Mutating a minibinder against a Daphnia magna protein domain

The target was the paraneoplastic antigen Ma-like C-terminal domain-containing protein from Daphnia magna.

Target sequence: MAYSLSQTRAATVKDLVDFQNNQHTFSRLQLLPSFSGSPITRFDSWLESFESIVDGSGWSNEKIIQMIRAKFTDRAFSVIQAIFNENPDDFASIKSSLLDHFHGDENADLYLKKFNKAKRKPGEKIVDYAHRLQEIFKRAYPMGYGEKSFTVILIQKFIEGLDSKLQSKVKY

Starting binder: SRVYSADELEDMFENGDPISAFETIAQLAQEAEDSRADDEELAERKYEQQIENAEEMLARARRRLAQ

Backbone model:
Amino acid sequence: MAYSLSQTRAATVKDLVDFQNNQHTFSRLQLLPSFSGSPITRFDSWLESFESIVDGSGWSNEKIIQMIRAKFTDRAFSVIQAIFNENPDDFASIKSSLLDHFHGDENADLYLKKFNKAKRKPGEKIVDYAHRLQEIFKRAYPMGYGEKSFTVILIQKFIEGLDSKLQSKVKY
Amino acid sequence: SRVYSADELEDMFENGDPISAFETIAQLAQEAEDSRADDEELAERKYEQQIENAEEMLARARRRLAQ
């Protein structure tokens, strides 16, 4: 009987602290935007923010997995669902697969800058310009290649970089 | 060389492979430019029409994606 009262008080304090910590973590996670797989959102920066929120949480590996899954939307949702269908063992495995899909290497930012600056060179054949732009695009947007929404970006950039005569006509 | 309409390009983009539509746009622009030696005015008009049709296809695709 006496041990029950003393342990009940200690358990109540621990339960209150655990509840407050969980609520704090959920609140911080609610402020983190969902990840859509949009090419303008850096996955590595988003992931760093997510990890800073959950690393101090005391959450289990399984809970962290559930919560990152809940933050993925649109195109990114399809990617994480495919990863989950392979039955990953832990969060580290999921993280590695996601990094491979969204940011395959450090050069993606370099090729995005090359893509944004690309235009037809003097004397370059139009088909050679198209092939060069396509190769830059594959490296700038490795996850988007072949998708309609990303191919719109490729075609628009191709047209914008084609001919200075066309750009002059548009301005006037 | 021939001019593809915006409807023809849209069909390739929406119902075929979007990358194939891109490659076709590039090839048609190249063919129009290559015909310049025969008639520069006609070649310029064909080139401008091909780019305009590709821009219209792009505008339709943007509207569909915004839905």

Nothing here was measured; every structure and binding effect was a computational prediction.

1. Predicted binding for the E14Y+L58W mutant was weaker than for the reference, at this point the starting binder. In binder helix 1, Glu14 had made a salt bridge and a backbone hydrogen bond with target Lys148; tyrosine merely rested against it. In helix 3, the bulkier Trp58 kept target Val152 and Gln156 but lost Ile155, and binder Arg62 lost its hydrogen bond to Gln156. Either mutation could have been responsible.

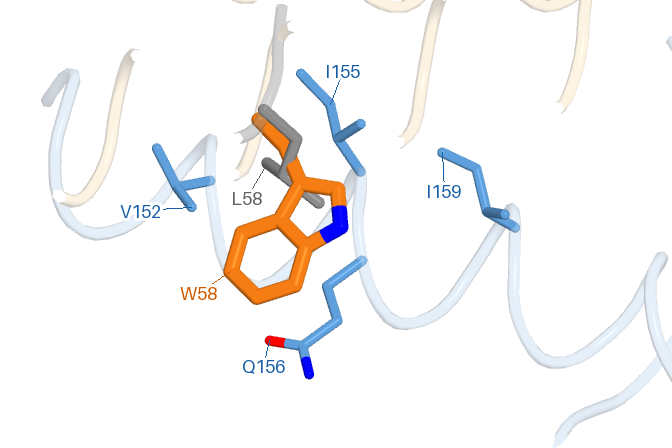
L58W beside target Val152, Ile155, Gln156 and Ile159, with the old side chain gray, the new one orange and target residues blue. These views use one predicted model apiece and draw its polar contacts as dashes; the text counts only contacts that most of the models share.

2. The predicted outcome of F22T was a large loss of binding. Phe22, in binder helix 2, had nestled among target Ala130, Gln134, Leu154, Ile155 and Phe158. The mutant could not be reliably placed on the target, probably because a small, polar threonine cannot fill that mostly hydrophobic pocket.

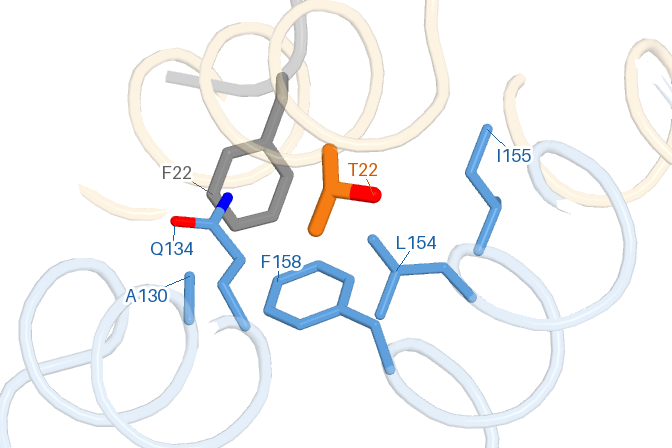
F22T with target Ala130, Gln134, Leu154, Ile155 and Phe158.

3. Next came A29E+E55D, which was predicted to reduce binding sharply. Binder Ala29 had sat against target Ile126, and Glu55 against target Ile159. No convincing complex emerged. Glutamate may have brought bulk and charge into a tight nonpolar spot, and aspartate may have been too short, but the effects could not be separated.

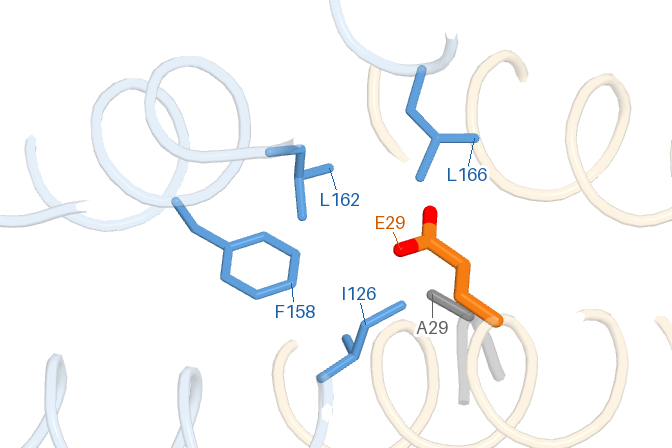
A29E with target Ile126, Phe158, Leu162 and Leu166.

4. Modelled binding for A37P+K46N was stronger than for the reference. Neither binder position, 37 in a loop or 46 in helix 3, touched the target consistently before or after. Elsewhere, binder Glu44 gained a salt bridge with target Lys165. The benefit was presumably indirect, perhaps through proline stiffening the loop. This mutant became the reference.

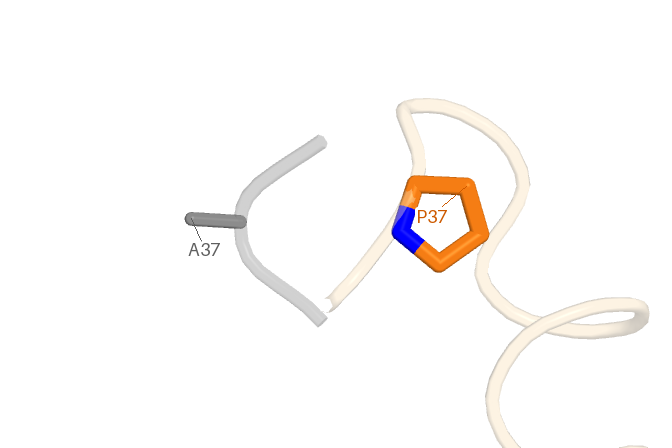
A37P, with the old binder laid onto the new pose and no target residue near enough to draw.

5. The computed outcome of P18W+E55D was a steep drop in binding. At the start of binder helix 2, Trp18 kept proline's contacts with target Lys148 and Thr151 and added Ile155. However, the shorter Asp55 only grazed target Ile159 and Val170, and binder Glu14 lost both polar links to Lys148. Both mutants carrying Asp55 had fared badly, although neither tested it alone.

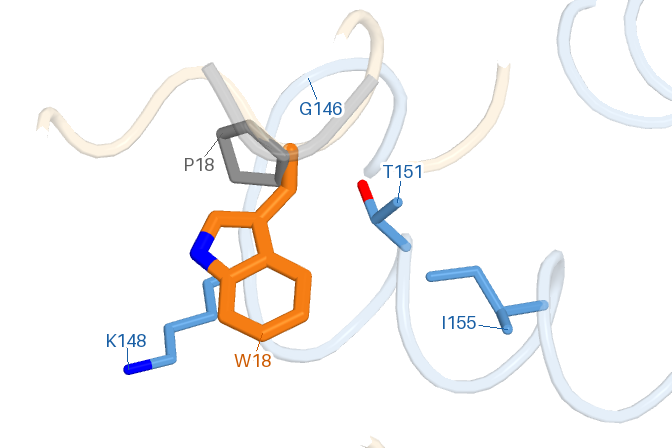
P18W with target Gly146, Lys148, Thr151 and Ile155.

6. For I19L+A26M, the prediction was reduced binding. Binder Leu19 touched target Tyr145 and Gly146, just as isoleucine had. Binder Ala26 had touched only target Phe158, whereas methionine also reached Ala130 and His131. Meanwhile, binder Glu44 lost its bridge to target Lys165. The longer Met26 may have crowded the helices apart despite its extra contacts.

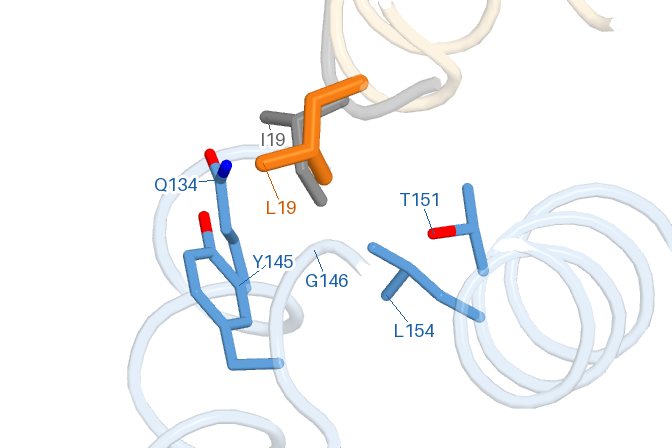
I19L with target Gln134, Tyr145, Gly146, Thr151 and Leu154.

7. Predicted binding for E14M+E33R rose above that of the reference. Binder Met14 lay against target Lys148 without glutamate's polar links. In helix 2, Arg33 kept its contact with target Ile126 and traded a salt bridge with target Arg120 for one with Asp163, although it now sat near Arg120's like charge. Binder Glu44 lost its bridge to target Lys165. With so many exchanges, the contacts did not clearly explain the gain. Both mutations entered the reference.

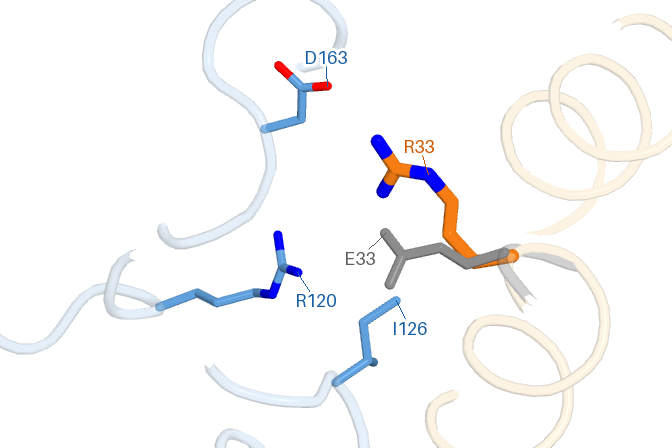
E33R with target Arg120, Ile126 and Asp163.

8. The expected outcome of Q27D was no real change in binding. Glutamine and aspartate at this helix 2 position both just brushed target Val127, so the added charge probably had little to act on. The reference kept Gln27.

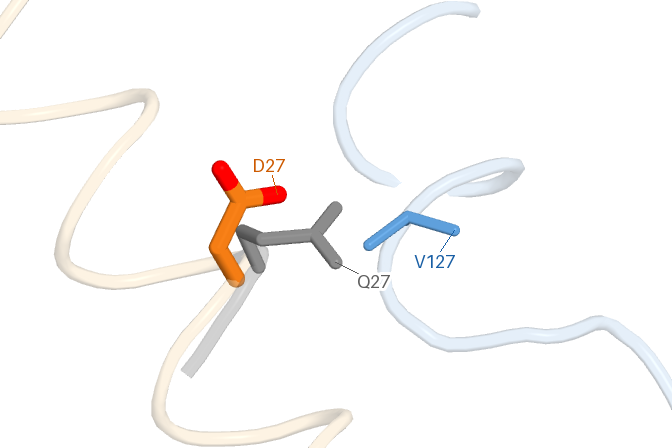
Q27D beside target Val127.

9. We then looked at E23Q, which was predicted to enhance binding greatly. Glu23, in binder helix 2, had scarcely reached target Gln134; glutamine formed a hydrogen bond with it. A neutral amide can both donate and accept hydrogen bonds, and removing a charge beside the Phe22 pocket may also have helped. Although binder Arg33 slipped off target Ile126, this mutant became the reference.

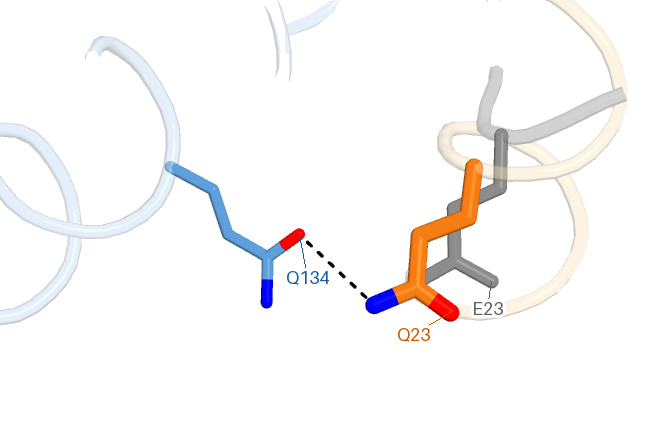
E23Q beside target Gln134.

10. Computed binding for L65I was about level with the reference. Near the end of binder helix 3, leucine had touched target Lys148, and isoleucine touched both Lys148 and Ser149. This peripheral site apparently accepted either shape. Leu65 stayed.

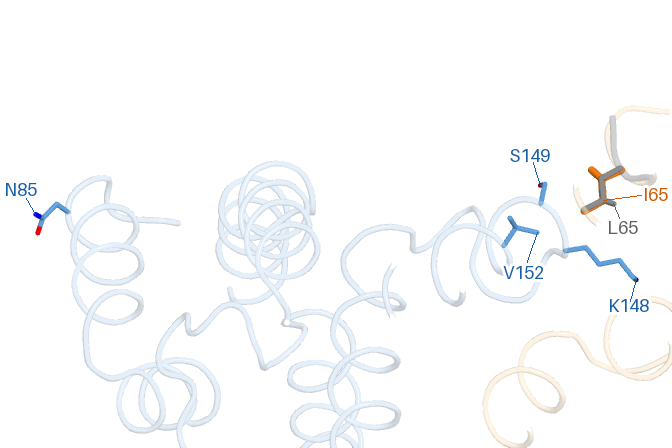
L65I with target Asn85, Lys148, Ser149 and Val152.

11. The modelled outcome of A26L+R33S was a major loss of binding. Binder Leu26 reached beyond target Phe158 to Ile126, Val127 and Ala130, while Ser33 removed the like charge near target Arg120 but made only glancing contact. Binder Phe22 lost target Ala130, Gln23 lost its hydrogen bond to Gln134, and Tyr47 lost Ile126. That pattern suggested leucine was acting as a wedge, though losing arginine may also have mattered.

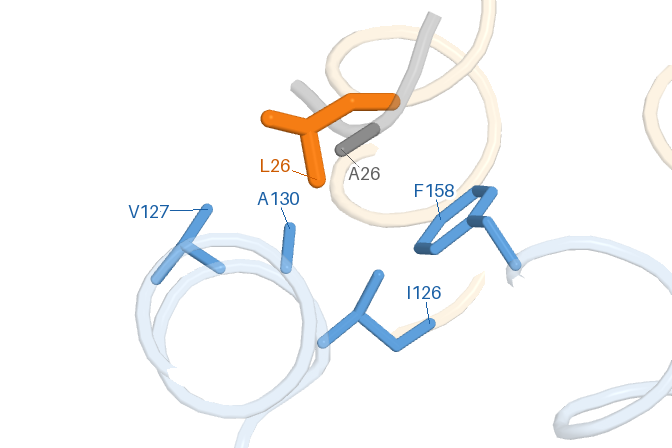
A26L with target Ile126, Val127, Ala130 and Phe158.

12. With F22I+A54P, the prediction was greatly reduced binding, and no dependable bound arrangement was found. Isoleucine, though hydrophobic, lacks the broad ring with which binder Phe22 had filled its pocket. Binder Ala54 had hardly touched target Ile159, but proline there could have disrupted helix 3. Either change might have sufficed.

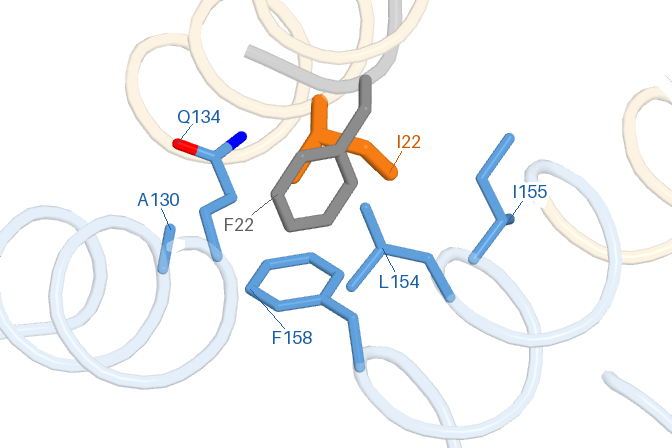
F22I with target Ala130, Gln134, Leu154, Ile155 and Phe158.

13. Predicted binding for Q30D roughly matched the reference. Gln30, in binder helix 2, had hydrogen-bonded to the backbone of target Ile126 and Val127. Aspartate lost those bonds but still lay against both residues, suggesting that the bonds were dispensable or their loss was offset. The reference kept Gln30.

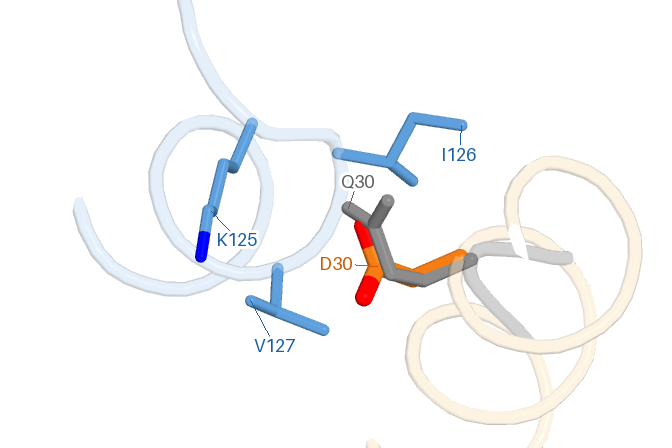
Q30D with target Lys125, Ile126 and Val127.

14. The computed outcome of A26L+R62K was a severe loss of binding, with no trustworthy placement on the target. Binder Ala26 had faced target Phe158, while Arg62 had touched target Val152 and hydrogen-bonded to Gln156. Lysine keeps the charge but offers fewer ways to hydrogen-bond. Crowding was also plausible: every mutant with a larger residue 26 had done worse, though always alongside another mutation.

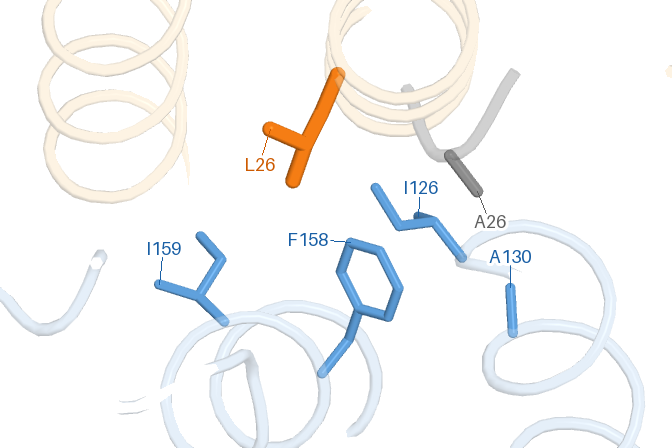
A26L with target Ile126, Ala130, Phe158 and Ile159, the mutant laid onto the earlier design's pose.

15. We looked at the reversion R33E, and the predicted call was much weaker binding. Binder Arg33 had sat near the like charge of target Arg120; glutamate restored the salt bridge and the contact with target Ile126. These seemingly favorable contacts did not explain the result. Repulsion from nearby target Asp163 was one possibility, although Arg33's own bridge to it was no longer seen in the reference.

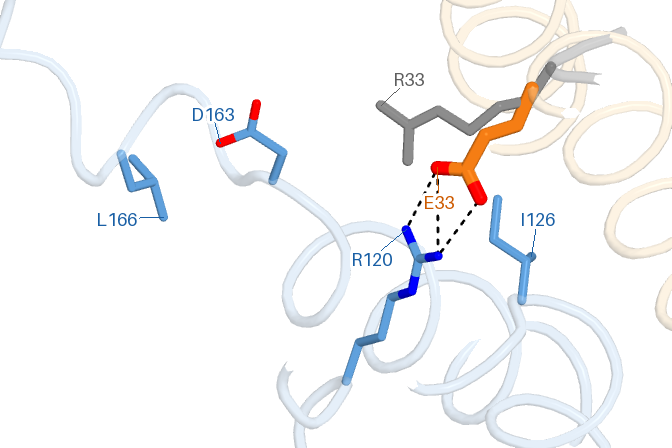
R33E with target Arg120, Ile126, Asp163 and Leu166.

16. Modelled binding for R33W+I51Y fell far below the reference. Binder Trp33 gave up the positive charge and leaned on target Ile126. In helix 3, Ile51 had rested on target Leu162, but tyrosine found no lasting contact. Losing either the arginine or that compact hydrophobic contact could have contributed.

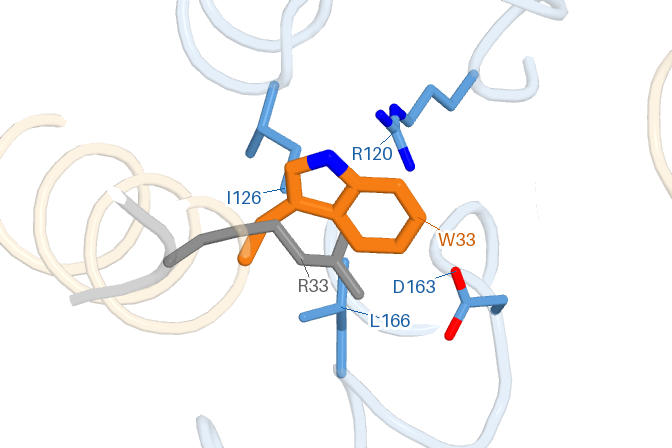
R33W with target Arg120, Ile126, Asp163 and Leu166.

The best design was therefore mutant 9, carrying E14M+E23Q+E33R+A37P+K46N. It had a confidently modelled interface and was predicted to bind far better than the starting binder.

Final binder: SRVYSADELEDMFMNGDPISAFQTIAQLAQEARDSRPDDEELAERNYEQQIENAEEMLARARRRLAQ

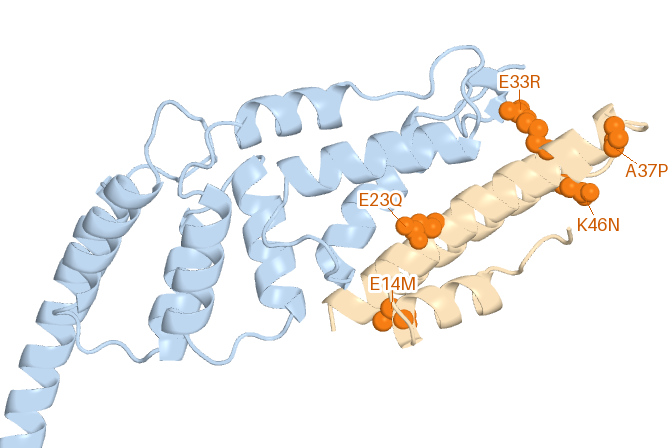
The whole final complex, with the target pale blue, the binder pale orange and side chains that differ from the start as orange spheres.

So what did this target want? The predictions favored a hydrophobic core with binder Phe22 in the pocket lined by target Leu154, Ile155 and Phe158. Binder Phe13, Ile25 and Leu58 also covered target Ile155, while Ile51 met Leu162 and Glu55 reached Ile159. Around that core, the clearest preferences were for neutral glutamine at binder position 23, hydrogen-bonded to target Gln134, and arginine over glutamate at 33. Positions 27, 30 and 65 tolerated the replacements tried.

The predictions argued against replacing Phe22 with threonine. Less certainly, because the mutations came in pairs, they favored keeping small alanines at binder positions 26 and 29, the length of Glu55, and Arg62's hydrogen bond to target Gln156, while avoiding large aromatics at 18, 51 and 58 and proline within helix 3. Extra contacts or salt bridges alone were no guarantee of better predicted binding.